An aspartate sits beside a lysine in an acid-rich loop of the target, an ester cyclase from Aureivirga. The binder facing that loop is an antibody Fv. All structures and binding outcomes here are computer predictions, not measurements.

Target: MASKKLEIVKSLVEEVFVKDNPDYMNEICTDDMESHFIIDELDKHDVDGIKTLNAILNQCFSNLKVEIEELFGEKDKVVLVLKFSGTHDKECFLGMKPKGKKIEFLTYDVFYFRKNLISFNRGITDVIHKLDMLE

Starting binder: VH: EVQLVESGGGLVQPGGSLRLSCAASGFYLQLASIHWVRQAPGKGLEWVASISYYERKTYYADSVKGRFTISADTSKNTAYLQMNSLRAEDTAVYYCARRRNYSLDYWGQGTLVTVSS VL: DIQMTQSPSSLSASVGDRVTITCRASQRVKRYRRLAWYQQKPGKAPKLLIYSASRLQSGVPSRFSGSRSGTDFTLTISSLQPEDFATYYCQQIDDDDIATFGQGTKVEIK

Structure prediction before any mutation:
Amino acid sequence: MASKKLEIVKSLVEEVFVKDNPDYMNEICTDDMESHFIIDELDKHDVDGIKTLNAILNQCFSNLKVEIEELFGEKDKVVLVLKFSGTHDKECFLGMKPKGKKIEFLTYDVFYFRKNLISFNRGITDVIHKLDMLE
Amino acid sequence: EVQLVESGGGLVQPGGSLRLSCAASGFYLQLASIHWVRQAPGKGLEWVASISYYERKTYYADSVKGRFTISADTSKNTAYLQMNSLRAEDTAVYYCARRRNYSLDYWGQGTLVTVSS
Amino acid sequence: DIQMTQSPSSLSASVGDRVTITCRASQRVKRYRRLAWYQQKPGKAPKLLIYSASRLQSGVPSRFSGSRSGTDFTLTISSLQPEDFATYYCQQIDDDDIATFGQGTKVEIK
Repeated sequence: MASKKLEIVKSLVEEVFVKDNPDYMNEICTDDMESHFIIDELDKHDVDGIKTLNAILNQCFSNLKVEIEELFGEKDKVVLVLKFSGTHDKECFLGMKPKGKKIEFLTYDVFYFRKNLISFNRGITDVIHKLDMLE
Repeated sequence: EVQLVESGGGLVQPGGSLRLSCAASGFYLQLASIHWVRQAPGKGLEWVASISYYERKTYYADSVKGRFTISADTSKNTAYLQMNSLRAEDTAVYYCARRRNYSLDYWGQGTLVTVSS
Repeated sequence: DIQMTQSPSSLSASVGDRVTITCRASQRVKRYRRLAWYQQKPGKAPKLLIYSASRLQSGVPSRFSGSRSGTDFTLTISSLQPEDFATYYCQQIDDDDIATFGQGTKVEIK
């Protein structure tokens, strides 16, 4: 049970962020999935939320890479910590002008499962803090 | 908290132009989709245009295509509706609204546009 | 394009009545989470009541509910209150961020 859910979340990272296949979310989420990924102001809080996040990050940052820092779970919960790295050299991000600097930031997410499908997630990020440090 | 404030409405002659503004606060326009919806006197709601800044996409109702242009300035957190070649049937209260979860969860107060000789 | 047809166009009901308004899509809505209901009082902007066909917007009284059956979407007011006098609109947004509204249903309280 827990190992299957860990593999689902691991595949999420690979398919969405590495292979740029965000439609994979449709295969691993419940129909009523509610999503609160790392930036609460995103306008989509369903399975399409990660497509929105991925689009915004790639519009702002070049050479975006993702690594799993932590992945563990118990029962119907999985914790995922991702490290993103890239260069802020494209568009302004939340009012912060690009200065061509390299950046690393973390995202912290908890995924909640109904059986072997993700039904809910919430997360936070330090990206705004990390961008402020580059000013 | 979340607020949208329209401005720029008024009286204009047919064939004239107006630019409406939609000033947003309490959220980042960069992360959002803004819609313009109008309501002619005594009539129902009619969708006019939308902009999704992060998707680089704009869409228009057939009735305004080629005459209206929606845009956004994320540094001012403001969306705009440029209305050209105005006609009497464009007379309406114009609302801007934020899309969230495929619905319009916050609306401005509206600004009246009257197209009349 | 998807057309949204509301019924009835108007109705009169007493305080405490159960009121049902139906909206029918001309084609199957690809995902039910793209259907919303709005309340509009005279001289005011519309207010979101229900999103994703059945989810209640924050701050909206629990007497309002939404449901779906195929291409039929229903707004229900379980016990009509005096402040519920308004016009109600259904709406969907398609994959191209194009919104389509129903014609509206005027609810009069007598």

Numbering runs sequentially along each chain. Binder residues are marked VH or VL, and unmarked residues are the target's. Each design is made from, and compared with, the reference: the best binder so far, initially the starting one.

VH L31, in CDR-H1, packs against E41, L42, I56 and L94. VH R99, in CDR-H3, forms a salt bridge with D43 but lies near the like-charged K44. Would VH L31Y+R99W make the binder better?

Result: Probably not; it looks far worse. No reliable binding pose emerges. Two bulky rings may crowd the interface, though their effects cannot be separated here.

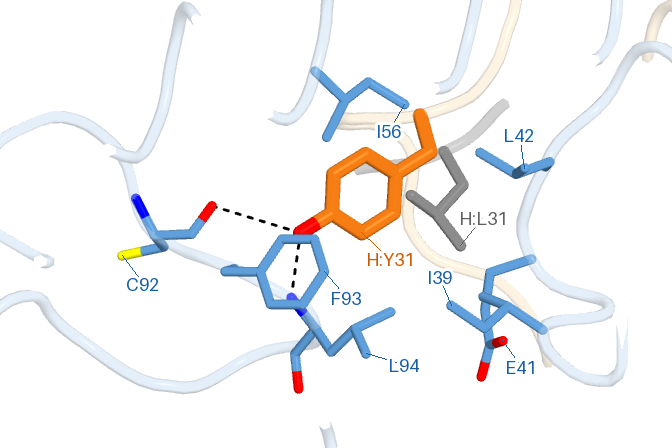
VH L31Y near target L42, I56 and L94, with the old side chain gray, the new one orange and target residues blue. Dashes in these pictures mark polar contacts in a single prediction; the description keeps to bonds found in a majority of the models.

Is VH R99Q, which removes the charge facing D43 and K44, a gain or a loss for binding?

Result: Seemingly neither; a predicted wash, so the reference stays. Glutamine only grazes both residues, while VH S33 gains a hydrogen bond to D43 and VL D97 a salt bridge with K44. These may offset the lost bridge.

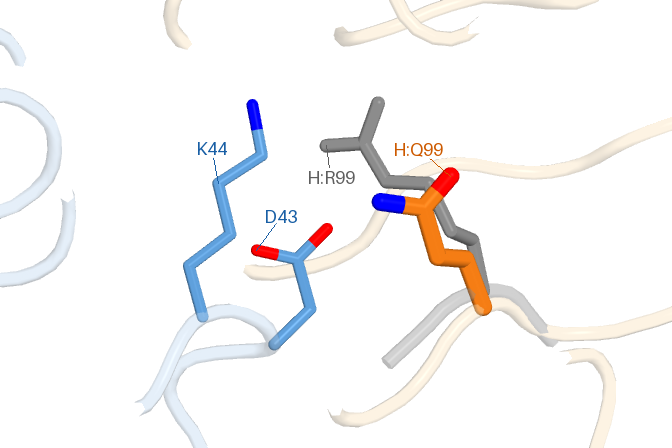
VH R99Q beside target D43 and K44.

Would ordering VH L31D, with aspartate replacing the leucine against L42, I56 and L94, give a better binder?

Result: No, a far worse one is predicted, with no dependable pose. Burying a charge among nonpolar side chains, near the acidic E41, is probably costly.

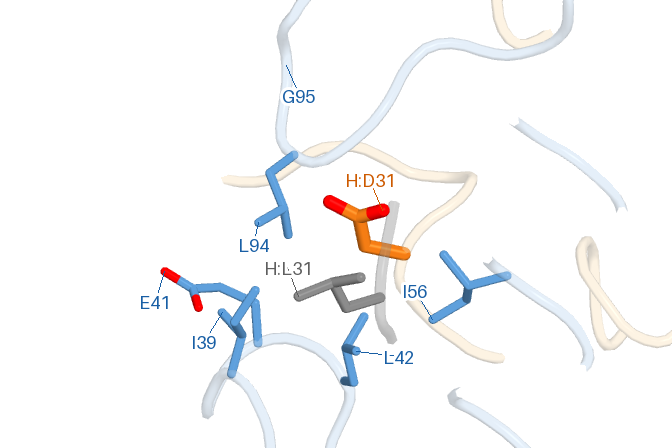
VH L31D near target E41, L42, I56 and L94.

VH Q30, in CDR-H1, hydrogen-bonds to the loop backbone at C92 and L94. What happens to binding with VH Q30D?

Result: It likely drops sharply, and the model finds no convincing pose. An amide can donate hydrogen bonds to backbone carbonyls and a carboxylate cannot, which may be the reason.

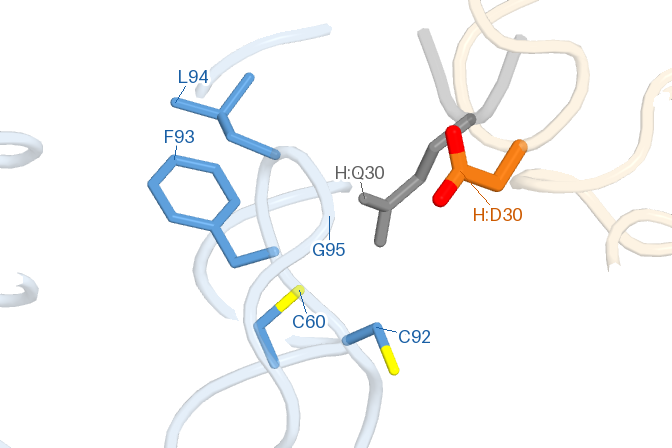
VH Q30D near target C92, F93 and L94.

VH Y54, in CDR-H2, hydrogen-bonds to D43, packs against D43, T52 and I56, and makes a backbone hydrogen bond with Q59. Does VH Y54L affect binding?

Result: It doesn't appear to in the model, and is not kept. Leucine loses D43 but packs against the helical T52, A55 and I56, retaining the Q59 bond. VH R99 switches its bridge from D43 to D48, while VH E55 loses K44 and VH R100 loses D40. Nonpolar packing may be enough here.

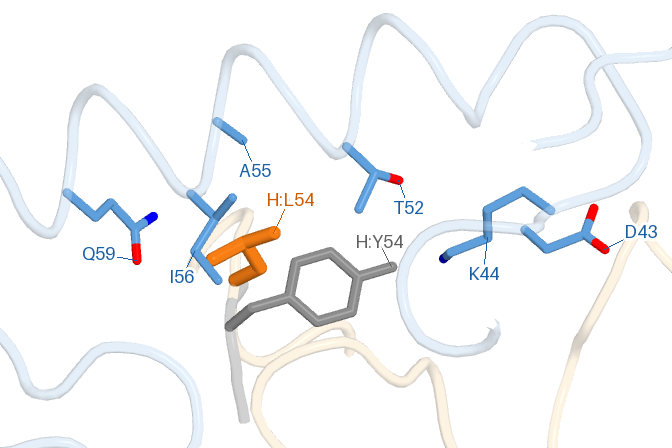
VH Y54L near target D43, T52, A55 and I56.

VH L31Y alone puts a ring where leucine meets E41, L42, I56 and L94. Is binding stronger or weaker?

Result: Weaker, by prediction, and the pose is uncertain. Leucine seems to fit this patch better. The loss is smaller than with VH L31Y+R99W, suggesting that tryptophan added its own penalty.

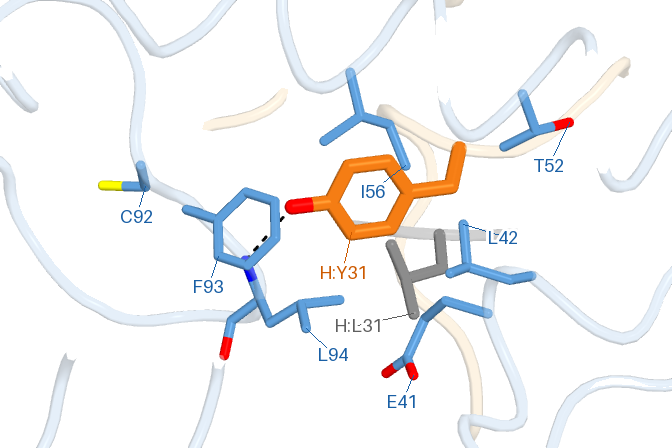
VH L31Y near target E41, L42, I56 and L94.

VH Q30 bonds to C92 and L94. VH R100, in CDR-H3, packs against D43 and hydrogen-bonds to H45 and the D40 backbone. Would VH Q30N+R100Y make the binder better?

Result: Probably not; it looks unchanged, so the reference stands. The pose shifts: VH N30 bonds to Q59, while VH Y100 packs against K44 and H45 and bonds to H45 and the D43 backbone. VH L31 trades E41 and L94 for K44 and T52, and VH Y54 bonds to D48 instead of D43. The exchanges apparently balance.

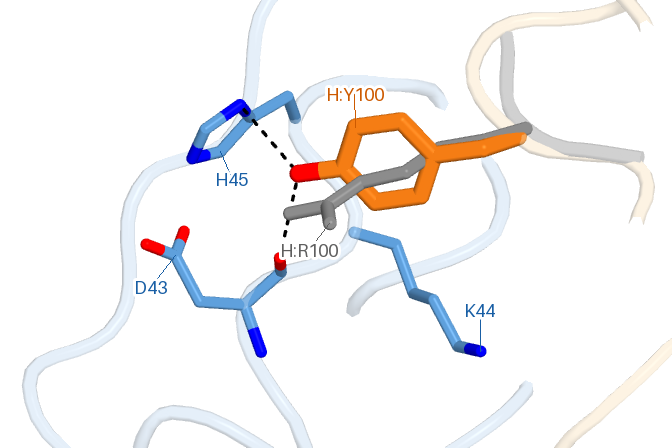
VH R100Y near target D43, K44 and H45, with the old binder laid onto the new pose.

VH Y102, in CDR-H3, packs against K44 and hydrogen-bonds to D48. Is VH Y102L a gain or a loss?

Result: Seemingly a loss in predicted binding, without a trustworthy pose. Leucine lacks both the hydroxyl for D48 and the flat ring for K44, and either could matter.

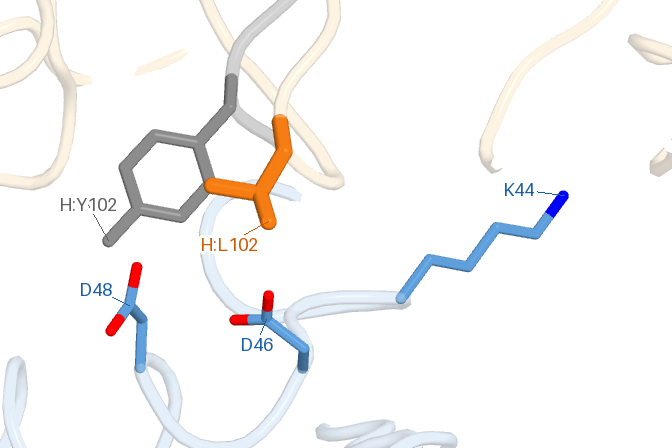
VH Y102L near target K44, D46 and D48.

VH Q30 reaches the C92 and L94 backbone, and VH S33, also in CDR-H1, just brushes D43. Would ordering VH Q30N+S33A give a better binder?

Result: Yes, a better one is predicted, and it becomes the reference. VH N30 keeps the C92 bond only, and VH A33 still brushes D43. VH Y28 gains packing with G95 and VH Y54 with A55, although VH E55 nears the like-charged D43. Smaller side chains may let the loops settle closer, but neither substitution can be credited alone.

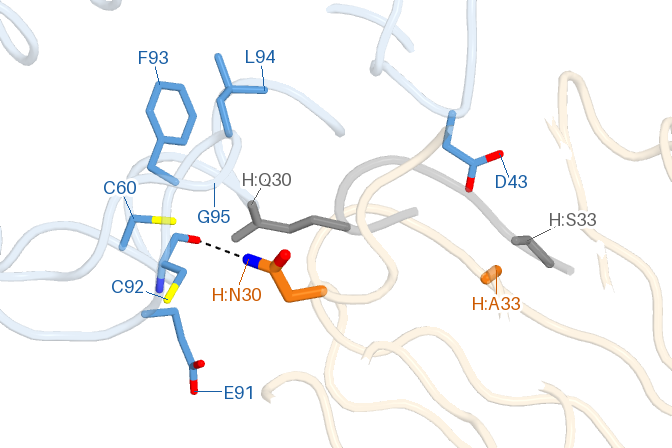
VH Q30N+S33A near target D43, C92, L94 and G95.

VH A33 makes only glancing contact with D43. What happens to binding with VH A33F?

Result: It likely falls steeply, and no credible pose remains. A position that accommodates serine and alanine probably lacks room for a phenyl ring.

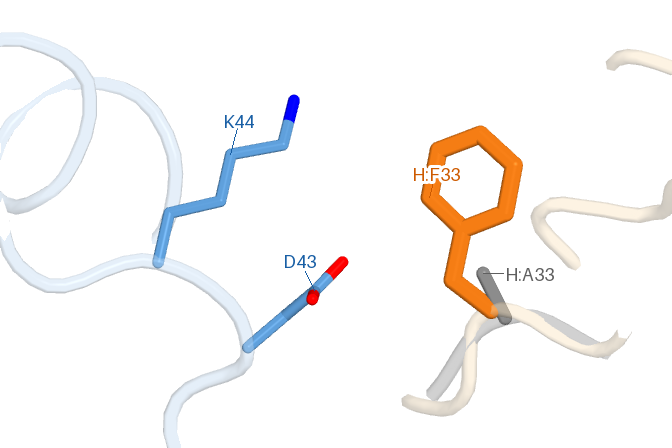
VH A33F near target D43 and K44, with the variant laid onto the earlier design's pose.

VH R99 forms a salt bridge with D43, and VL R55, in CDR-L2, forms one with E34 on a strand. Does VH R99E + VL R55K affect binding?

Result: It seems to: predicted binding weakens greatly, with no reliable pose. Glutamate may repel D43, though the shorter reach of lysine toward E34 could also contribute.

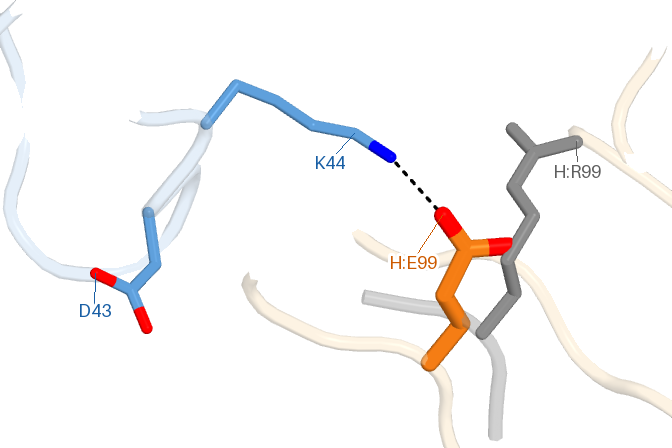
VH R99E beside target D43 and K44.

VH R99 pairs with D43, while VH R100 packs against it and bonds to the D40 backbone. Is binding stronger or weaker with VH R99E+R100Y?

Result: Much weaker in the model, which settles on no firm pose. Two positive charges facing an acidic loop go, and a negative one arrives. Both designs with VH R99E fare badly, making it a suspect, but it is never tested alone.

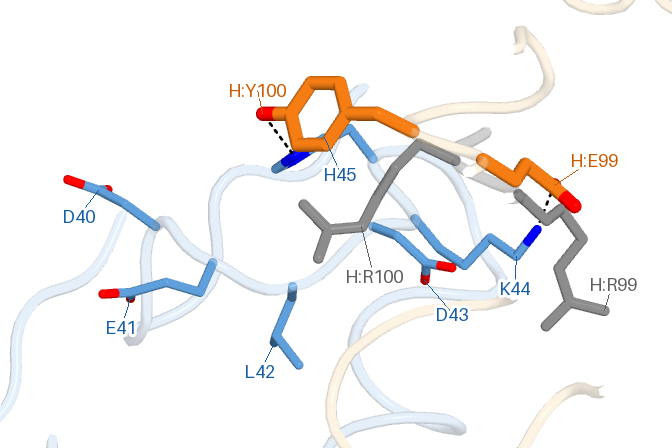
VH R99E+R100Y along target D40 through H45.

VH F27, in CDR-H1, hardly contacts E41. VH R56, in CDR-H2, hydrogen-bonds to Q59 and forms a salt bridge with E91. Would VH F27N+R56Q make the binder better?

Result: Probably not; it looks far worse, and the pose is unresolved. Glutamine cannot keep the salt bridge, and phenylalanine may have supported the shape of CDR-H1. Either loss could be responsible.

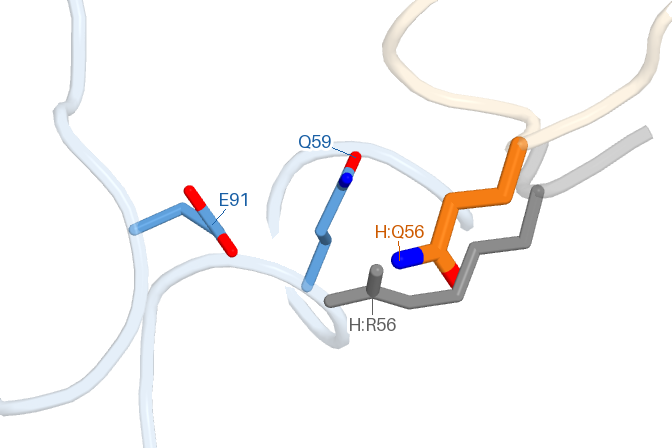
VH R56Q near target Q59 and E91.

VH N101, in CDR-H3, bonds backbone to backbone with D43, packs against H45 and hydrogen-bonds to its backbone and side chain. Is VH N101D a gain or a loss?

Result: Seemingly a gain in predicted binding, and this becomes the reference. Aspartate makes the same contacts, so they do not explain the improvement. A carboxylate may simply accept hydrogen bonds from H45 more strongly.

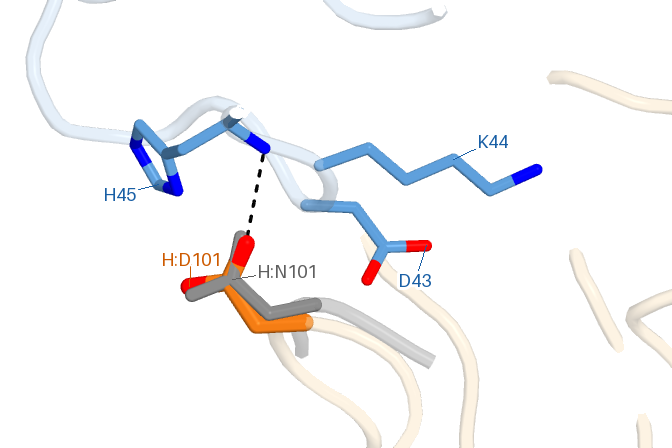
VH N101D beside target D43, K44 and H45.

In this reference, VH L31 packs against I56 and L94. Would ordering VH L31Y give a better binder?

Result: No, a worse one is expected. Tyrosine keeps both contacts and bonds to the L94 backbone, but VH N30 loses its C92 bond. Even with VH E55 now clear of D43, the larger ring seems to cost more than it adds, perhaps by displacing its neighbor.

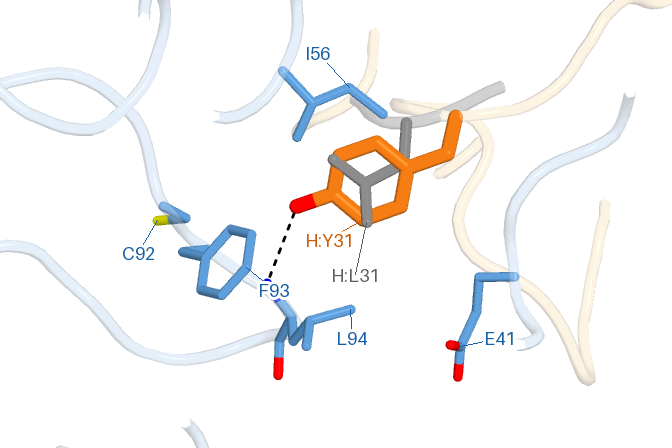
VH L31Y near target I56, C92 and L94.

VH Y28, in CDR-H1, packs against E41, L94 and G95. What happens to binding with VH Y28M?

Result: It likely goes down. Methionine retains only G95, and VH L31 also loses L94, although VH R100 gains a bond to the E41 backbone. The broad ring probably helps hold the packing around L94 together.

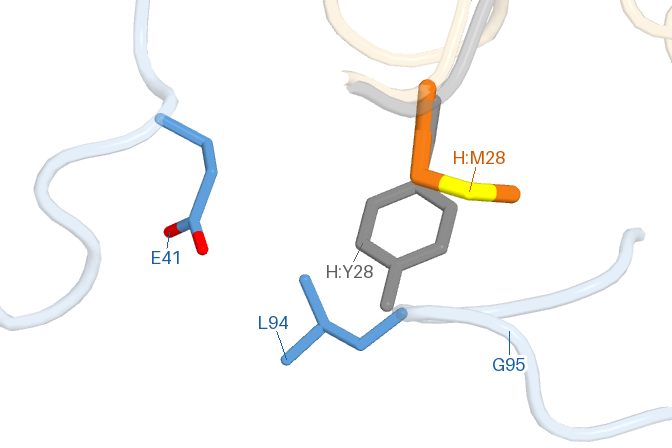
VH Y28M near target E41, L94 and G95.

VH A32, in CDR-H1, has no consistent target contact, and VH R99 pairs with D43 near K44. Does VH A32V+R99Q affect binding?

Result: It seems to: predicted binding weakens greatly. VH V32 packs against D43 and the VH A33 backbone bonds to it, but VH Q99 only skims D43 and K44. VH L31 loses L94, and VL D95 nears the like-charged D48. VH R99Q alone was neutral, which points toward valine, but that was in a different reference.

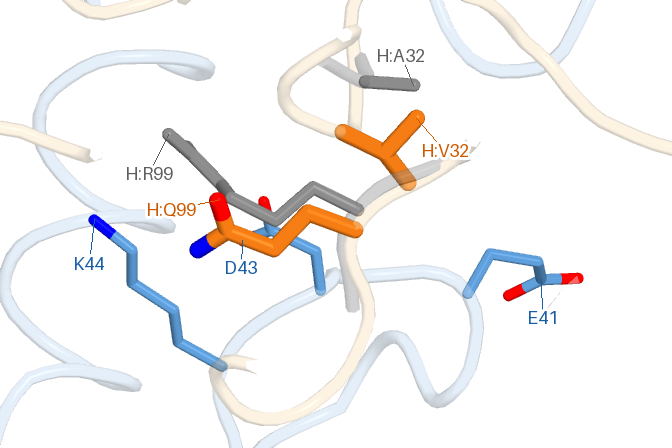
VH A32V+R99Q near target E41, D43 and K44.

The best design carries VH Q30N+S33A+N101D. It is predicted to bind far better than the starting binder, with moderate confidence in its interface.

Final binder: VH: EVQLVESGGGLVQPGGSLRLSCAASGFYLNLAAIHWVRQAPGKGLEWVASISYYERKTYYADSVKGRFTISADTSKNTAYLQMNSLRAEDTAVYYCARRRDYSLDYWGQGTLVTVSS VL: DIQMTQSPSSLSASVGDRVTITCRASQRVKRYRRLAWYQQKPGKAPKLLIYSASRLQSGVPSRFSGSRSGTDFTLTISSLQPEDFATYYCQQIDDDDIATFGQGTKVEIK

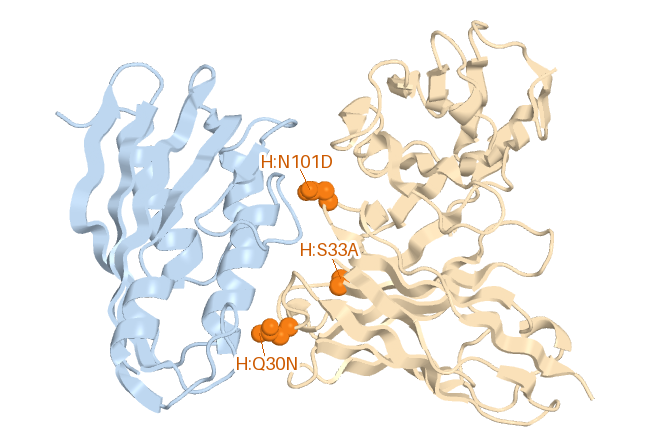
The final complex, with the target pale blue, the binder pale orange and side chains that differ from the start as orange spheres.

What does this target want? Along the loop around D43, the predictions favor aspartate at VH 101 against H45 and tyrosine at VH 102 against K44, D46 and D48. Arginines at VH 99 and VH 100 complement the loop's acids, though each was replaced in a design that scored about the same. VH R56, VL R34 and VL R55 pair with E91, D48 and E34, but their individual value is untested.

Around I56 and L94, the predictions favor tyrosine at VH 28, leucine at VH 31 and a neutral amide at VH 30, with asparagine best when paired with alanine at VH 33. Either tyrosine or leucine serves at VH 54 against the helix. They disfavor aspartate at VH 30 or VH 31, aromatic bulk at VH 31 or VH 33 and, less certainly, glutamate or tryptophan at VH 99 and valine at VH 32.